User: The target is a MarR family transcriptional regulator from Actinomycetes: MDVSASPAAGRDEQAVGQFVESLARLMAEWGFPRMSARVLLTLMSSDEDGLTAADLADRLNVSPPAISGAVRYLVQVGLIERRPVPGSRRDLYRIRDNAWYTSSATVGGVYQALADLSAEGVRALGGSDSPAGARIAEMHDFFNFVQEEIAGILNRWQQTNTSPERSPSRSASTTQNS

The starting design is a 73-residue minibinder: GLTEEELAKLSFETFQLAVSLAVVGASAAERRGPSASPKIRRNIRMAFRLSRIFRRRARELTREYLRRFYGIQ

Backbone model:
Amino acid sequence: MDVSASPAAGRDEQAVGQFVESLARLMAEWGFPRMSARVLLTLMSSDEDGLTAADLADRLNVSPPAISGAVRYLVQVGLIERRPVPGSRRDLYRIRDNAWYTSSATVGGVYQALADLSAEGVRALGGSDSPAGARIAEMHDFFNFVQEEIAGILNRWQQTNTSPERSPSRSASTTQNS
Amino acid sequence: GLTEEELAKLSFETFQLAVSLAVVGASAAERRGPSASPKIRRNIRMAFRLSRIFRRRARELTREYLRRFYGIQ
């Protein structure tokens, strides 16, 4: 029976926990550290403007030392930020604004630079008619293909989000990121 | 060797490359369809191939990061 019919919120905490664990497992399969993924997704799933390490340990049912390494990783790679709590030795951890978009733009910019440099290489080799020139031209074509596809994806996403008929999705990224 | 921060960033960047290349390959395959030029089809195949290579490498780098700095196998 539906016992979750609350007039206030309607969060299903069991389902949120299952989401966190399922997506963290998938990210780990792709090489993202599992505990860091669990912490990240717990923060993204929170309606609060940040959580302490103790809050994270409690919600994830792990020891505080397990959280320490995970938050260090996330801070070092730029996905979360550490904020001091006034009058306390504890820090709050929160999602950085635009973290996912900044990372995507960085990847696209790297491929743009690789495409530009390989184009210079083709010219230095006298064009693409020689074996060396042809190899570098193929490399340039690939780098340019990747950066163009990334740019196109971002442009299409932007155009979709500016449509007045499209309602915001509940699965859209956290709107709590100021 | 690499510092903790340098290895963390390398691991994360390699993970991003793997995911980005898979997305690029899938998006291009869907949008271009079977009429894509031979060059475009080759680039799509290369994107998926490199994605798999970087996925494997990201897992290795993360394992090394956890082992070296947190004693986790």

Where do they meet?

Model: Every structure and binding verdict here comes from computation, with no experiment behind it. The binder's two helices cover a largely hydrophobic site that includes the target's Trp30, Phe32, Tyr73, Val77, Tyr111, Phe142, Phe145 and Val146, bordered by charged residues such as Arg72 and Glu149.

Each round mutates the template, meaning the best binder so far, and is compared with it. Mutated residues are always the binder's, and the partners they touch are the target's.

User: What happens with glutamate 4 to arginine, glutamate 5 to threonine, leucine 21 to aspartate and tyrosine 65 to isoleucine?

Model: Glu4 forms a salt bridge with Arg72, while Glu5 touches Gln76, Leu21 touches Val146 and Tyr65 touches Tyr73. Predicted binding is greatly reduced, and no reliable pose emerges. Arg4 may repel Arg72, and burying Asp21 against a hydrophobic surface is probably costly.

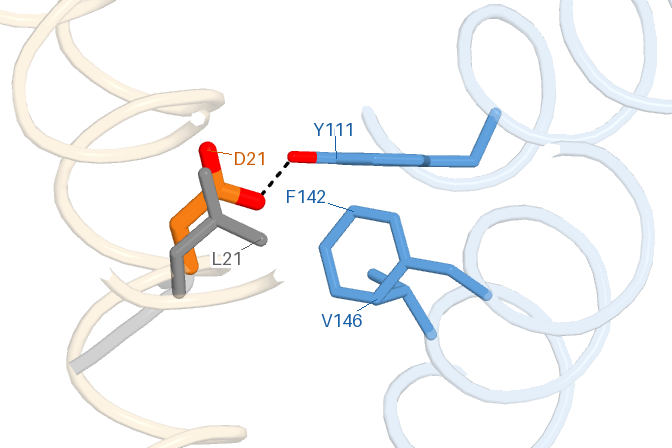
Leucine 21 to aspartate near Tyr111, Phe142 and Val146, with the old side chain gray, the new one orange and target residues blue. In every panel, a dashed line is a polar contact in that particular model; the description keeps to bonds found in a majority of the models.

User: And alanine 18 to serine, valine 19 to isoleucine, isoleucine 44 to valine and arginine 59 to alanine?

Model: Ala18 and Val19 rest on Trp30, Ile44 grazes Phe145, and Arg59 lies against Glu29 and Gly31, hydrogen-bonding to the Glu29 backbone. Predicted affinity falls. Ser18 and Ile19 still meet Trp30, but Ala59 only brushes Gly31, so lost reach may contribute.

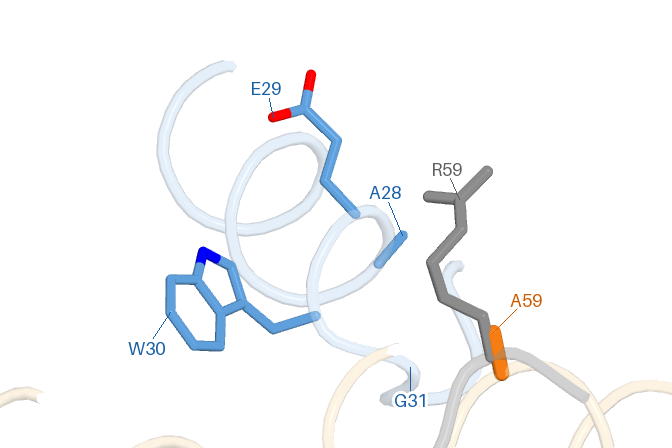
Arginine 59 to alanine beside the target's Glu29, Trp30 and Gly31.

User: What about arginine 32 to tyrosine, asparagine 43 to histidine and tyrosine 70 to leucine?

Model: Arg32 pairs with Glu149, Asn43 contacts Phe142 and Phe145, and Tyr70 touches Gly69 and hydrogen-bonds to Arg72. Predicted binding is improved, and this becomes the template. His43 adds Asp141 to the two phenylalanines, Tyr32 barely reaches Glu149, and Leu70 keeps only Gly69. The histidine ring may cover the aromatic patch better, though its effect is not isolated.

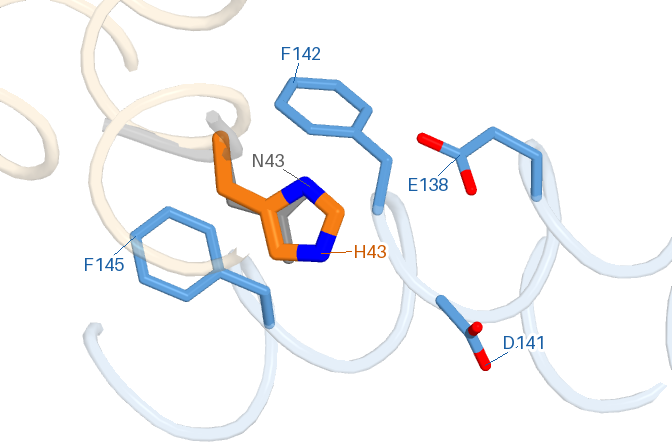
Asparagine 43 to histidine with the target's Asp141, Phe142 and Phe145.

User: How about phenylalanine 12 to isoleucine, arginine 55 to tyrosine and phenylalanine 69 to glutamine?

Model: Phe12 nestles among Phe32, Val77 and Leu79. Arg55 touches Trp30 and bonds to the Glu29 backbone, and Phe69 grazes Arg72. The modelled interaction gets much weaker. Gln69 gains a hydrogen bond to the Gly69 backbone, but Tyr55 loses the one to Glu29, and Ile12 reaches only Val77, probably leaving its pocket underfilled.

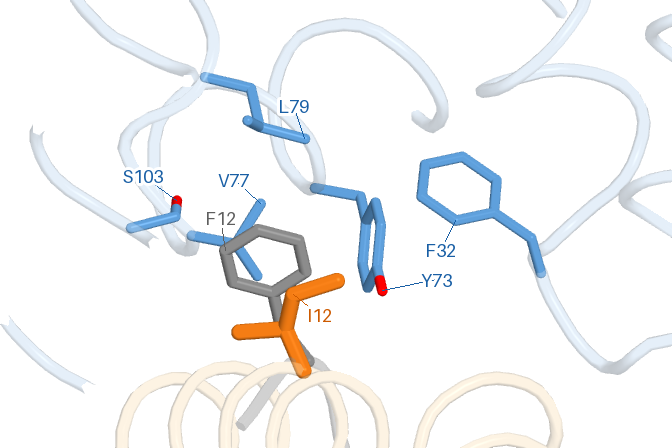
Phenylalanine 12 to isoleucine among the target's Phe32, Val77 and Leu79.

User: Suppose we take phenylalanine 12 to leucine, phenylalanine 15 to leucine and leucine 21 to arginine?

Model: Phe12 occupies that pocket, Phe15 contacts Met27, Trp30 and Phe32, and Leu21 touches Tyr111 and Val146. This is predicted to be very harmful, leaving no dependable pose. Removing two rings and putting a charge into a hydrophobic patch could each contribute.

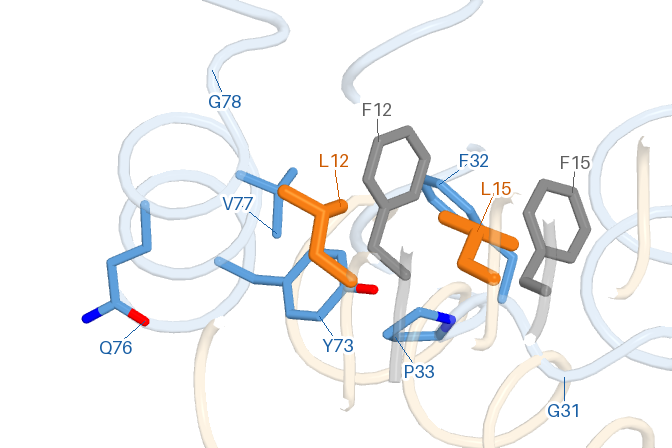
Phenylalanines 12 and 15 to leucine, overlaid on the template's pose near the target's Phe32, Tyr73 and Val77.

User: What of glutamate 5 to serine, glutamate 30 to leucine, tyrosine 32 to phenylalanine and alanine 47 to arginine?

Model: Glu5 and Tyr32 only skim Gln76 and Glu149, Glu30 has no lasting partner, and Ala47 sits against Phe142. Predicted affinity falls sharply, and the binder cannot be placed with confidence. One possibility is that a long, charged Arg47 fits poorly against Phe142.

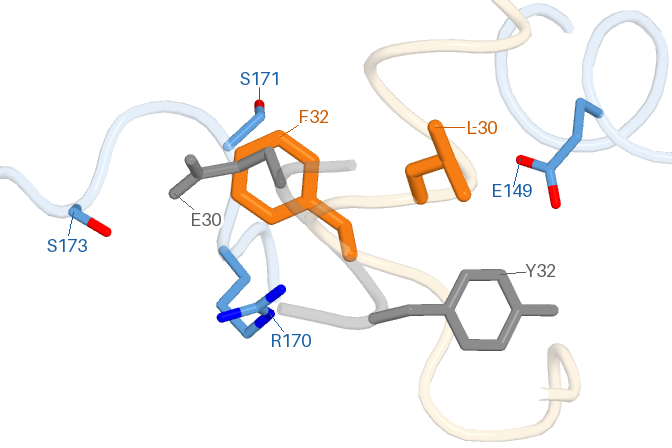
Tyrosine 32 to phenylalanine and glutamate 30 to leucine, overlaid on the template's pose near the target's Glu149.

User: And glutamate 4 to leucine, valine 19 to tyrosine, alanine 58 to isoleucine and leucine 70 to asparagine?

Model: Glu4 holds both Arg72 and Gln76, Val19 meets Trp30, Ala58 grazes Trp30 and Gly31, and Leu70 touches Gly69. This is expected to be a much weaker binder. Ile58 packs more closely, but Leu4 and Tyr19 barely reach their partners and Asn70 disengages. Losing the salt bridge plausibly matters.

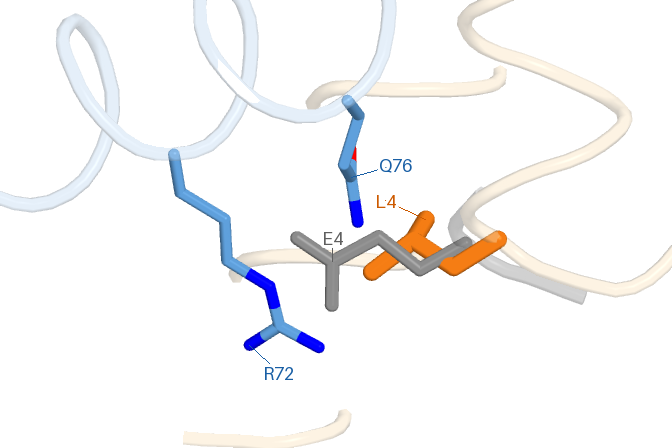
Glutamate 4 to leucine facing the target's Arg72 and Gln76.

User: What comes of phenylalanine 12 to tyrosine, glutamine 16 to leucine, leucine 17 to serine and alanine 26 to serine?

Model: Phe12 fills its pocket, Gln16 hydrogen-bonds to Ser103, Leu17 touches Tyr111, and Ala26 has no steady partner. The modelled interaction gets stronger, so all four mutations enter the template. Tyr12 keeps the pocket contacts and takes over bonding to Ser103, while Leu16 lies against Ser103 and Val107. Neither serine engages the target. The gain may come from adding hydrophobic contact while keeping Ser103 bonded.

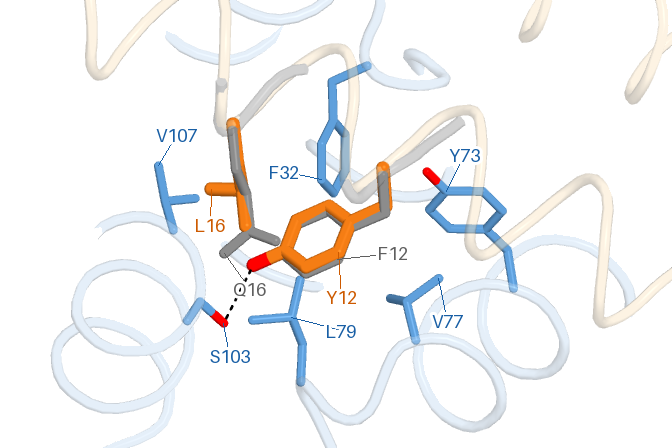
Phenylalanine 12 to tyrosine and glutamine 16 to leucine near the target's Phe32, Val77, Ser103 and Val107.

User: What about serine 51 to alanine and arginine 55 to valine?

Model: Ser51 grazes Trp30, while Arg55 leans on it and bonds to the Glu29 backbone. Predicted binding is essentially unchanged, and the template stays. Ala51 loses contact and Val55 keeps only Trp30, suggesting that the hydrogen bond is dispensable.

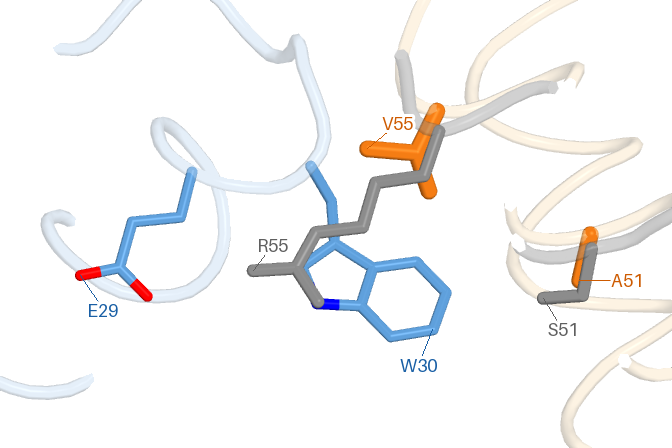
Arginine 55 to valine and serine 51 to alanine beside the target's Glu29 and Trp30.

User: And phenylalanine 15 to valine, alanine 18 to arginine, serine 27 to threonine and alanine 28 to serine?

Model: Phe15 spans Met27, Trp30 and Phe32, Ala18 meets Trp30, Ser27 meets Ile153, and Ala28 touches Phe145 and Glu149. Predicted binding is heavily reduced. Val15 reaches just Trp30 and Gly31, Arg18 disengages, and Thr27 barely meets Ile153. Ser28 bonds to Glu149, but the binder's Val24 loses Phe145 and Val146. Disturbed packing around Trp30 may unseat the helix.

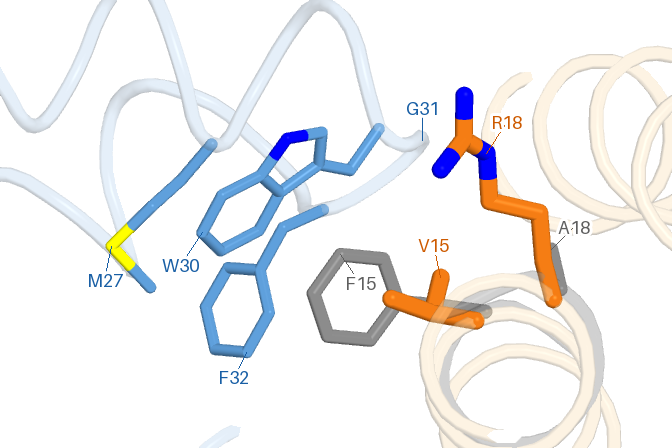
Phenylalanine 15 to valine and alanine 18 to arginine near the target's Met27, Trp30 and Phe32.

User: How about glutamate 4 to glutamine, alanine 8 to arginine, alanine 58 to leucine and leucine 66 to methionine?

Model: Glu4 engages Arg72 and Gln76, Ala8 sits on Tyr73, Ala58 skims Trp30 and Gly31, and Leu66 skims Pro33. The set is predicted to be strongly harmful. Gln4 and Met66 have no steady partners, Leu58 meets Gly31, and Arg8 trades Tyr73 for Gln76. Removing a negative charge and adding a positive one probably suits the Arg72 region poorly.

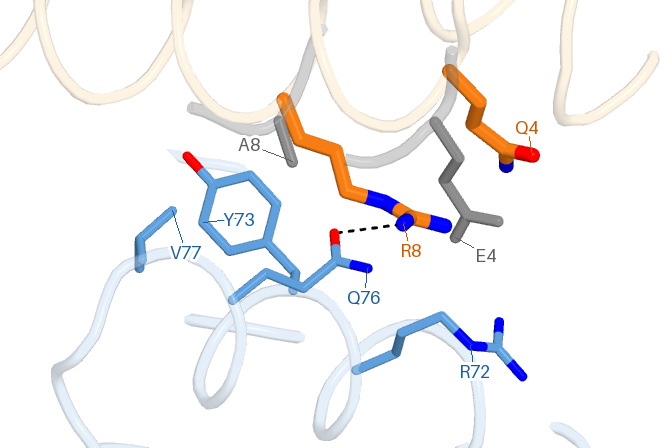
Alanine 8 to arginine and glutamate 4 to glutamine by the target's Arg72, Tyr73 and Gln76.

User: What follows from glutamate 4 to tyrosine, alanine 18 to proline, alanine 22 to arginine and alanine 47 to leucine?

Model: Glu4 pairs with Arg72, Ala18 and Ala22 flank Trp30, and Ala47 lightly touches Phe142. Predicted affinity falls steeply. Tyr4 swaps the salt bridge for a bond to the Tyr73 backbone, Pro18 and Arg22 still meet Trp30, and Leu47 reaches Phe142, Phe145 and Val146. However, the binder's Leu21 and Val24 lose Val146. Leu47 may crowd them out, and proline may distort the helix.

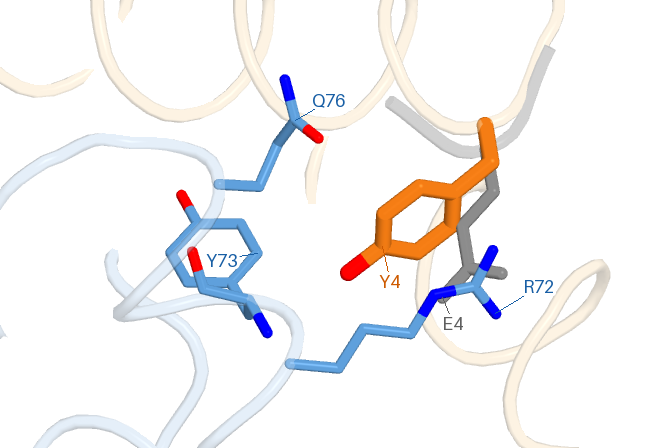
Glutamate 4 to tyrosine alongside the target's Arg72, Tyr73 and Gln76.

User: And glutamate 13 to threonine with serine 17 to leucine?

Model: Neither old residue has a steady target contact. The pair is predicted to be helpful and joins the template. Restored Leu17 lies against Val110 and Tyr111, while Thr13 brushes Thr106 and Val110. The binder's Ser20 and Leu21 also gain contact with Tyr111. Better coverage of this hydrophobic patch is the likely reason, which suggests Ser17 was merely carried along earlier.

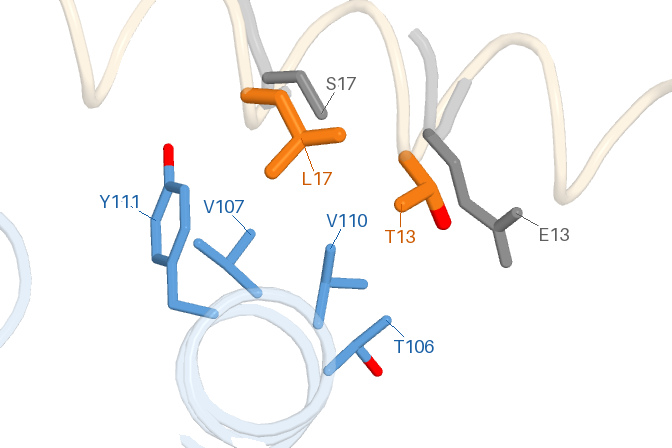
Serine 17 to leucine and glutamate 13 to threonine near the target's Thr106, Val110 and Tyr111.

User: What about leucine 21 to methionine and tyrosine 32 to alanine?

Model: Leu21 touches Tyr111 and Val146, and Tyr32 now hydrogen-bonds to Glu149. The pair is predicted to be harmless but no real gain, so the template stays. Met21 keeps both partners and adds Phe142. Ala32 loses Glu149, which the binder's Ser27 picks up, perhaps compensating.

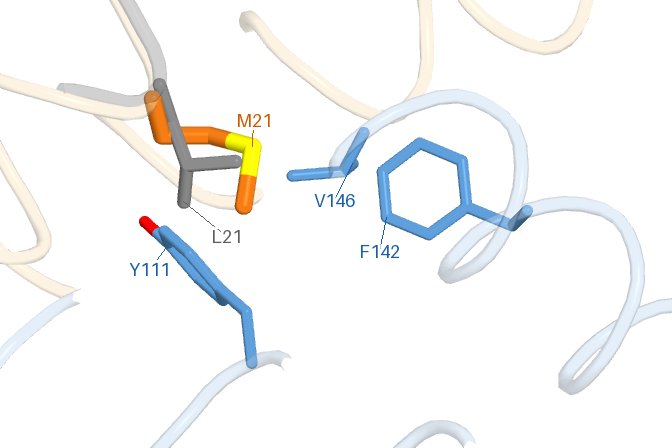
Leucine 21 to methionine among the target's Tyr111, Phe142 and Val146.

User: How about phenylalanine 15 to arginine, arginine 42 to glutamine and tyrosine 65 to phenylalanine?

Model: Phe15 contacts Met27, Trp30 and Phe32, Arg42 forms a salt bridge with Glu138, and Tyr65 rests on Tyr73. The modelled interaction gets far weaker. Phe65 keeps Tyr73, but Gln42 loses Glu138, and Arg15 trades Met27 for Gly31. A charge in that aromatic cluster and the missing salt bridge are both plausible causes.

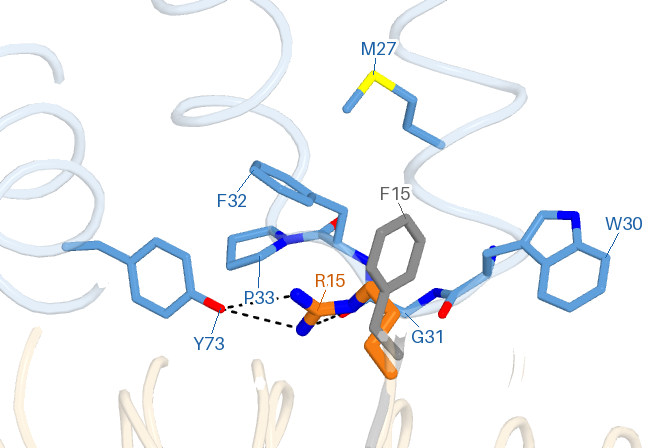
Phenylalanine 15 to arginine beside the target's Met27, Trp30 and Phe32.

User: And glutamate 4 to leucine, leucine 17 to glutamate, leucine 21 to isoleucine and lysine 39 to arginine?

Model: Glu4 holds Arg72 and Gln76, Leu17 covers Val110 and Tyr111, Leu21 touches Tyr111 and Val146, and Lys39 pairs with Asp141. A much weaker binder is expected. Arg39 keeps its salt bridge, but Leu4 disengages, Glu17 only hydrogen-bonds to Tyr111, and Ile21 retains just Val146. Thinner packing on Tyr111 probably compounds the loss at Arg72.

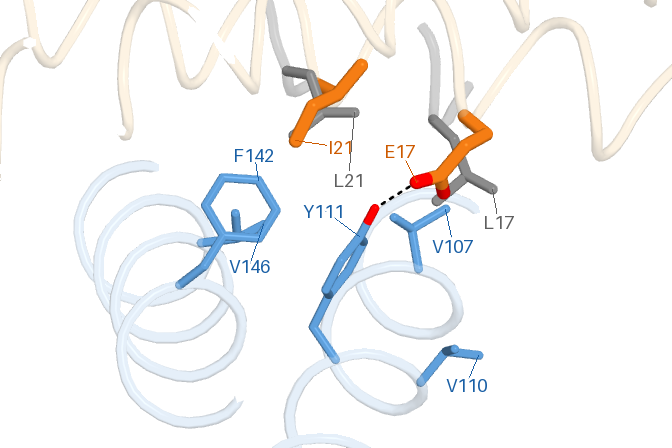
Leucine 17 to glutamate and leucine 21 to isoleucine near the target's Val110, Tyr111 and Val146.

User: Which design comes out best?

Model: The template from the round that restores Leu17: GLTEEELAKLSYTTFLLAVSLAVVGSSAAERYGPSASPKIRRHIRMAFRLSRIFRRRARELTREYLRRFLGIQ

It differs from the start at Tyr12, Thr13, Leu16, Ser26, Tyr32, His43 and Leu70. Predicted binding is greatly improved, and the modelled interface is confident.

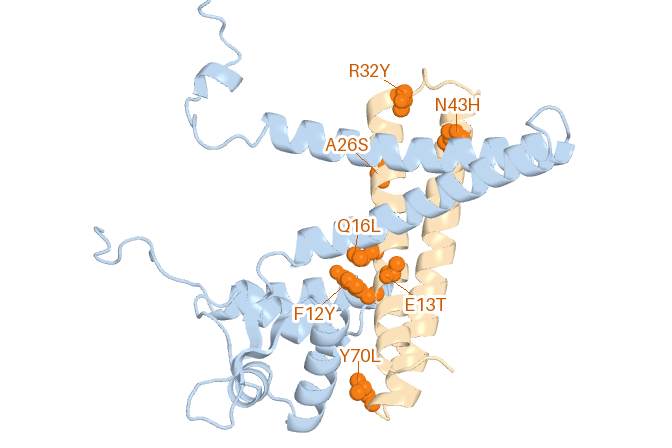
The final complex, with the target pale blue, the binder pale orange and side chains that differ from the start as orange spheres.

User: So what does this target want from a binder?

Model: Every round combines mutations, so lessons about single positions are inferences. The predictions favor aromatic rings at binder positions 12 and 15 against the target's Phe32 and Trp30, with Tyr12 also bonding to Ser103. They favor leucines at 16 and 17 along Val107, Val110 and Tyr111, and leucine or methionine at 21. Small residues suit 18 and 22 beside Trp30, and 47 beside Phe142, while Val24 and His43 cover the Phe145 region.

At the edges, they favor keeping Glu4 opposite Arg72, and possibly Arg42 opposite Glu138 and Arg59 by Glu29. Positions 32 and 55 look more forgiving. Avoid charges at 15, 17, 21 and 47, smaller side chains at 12 and 15, and proline or bulk at 18.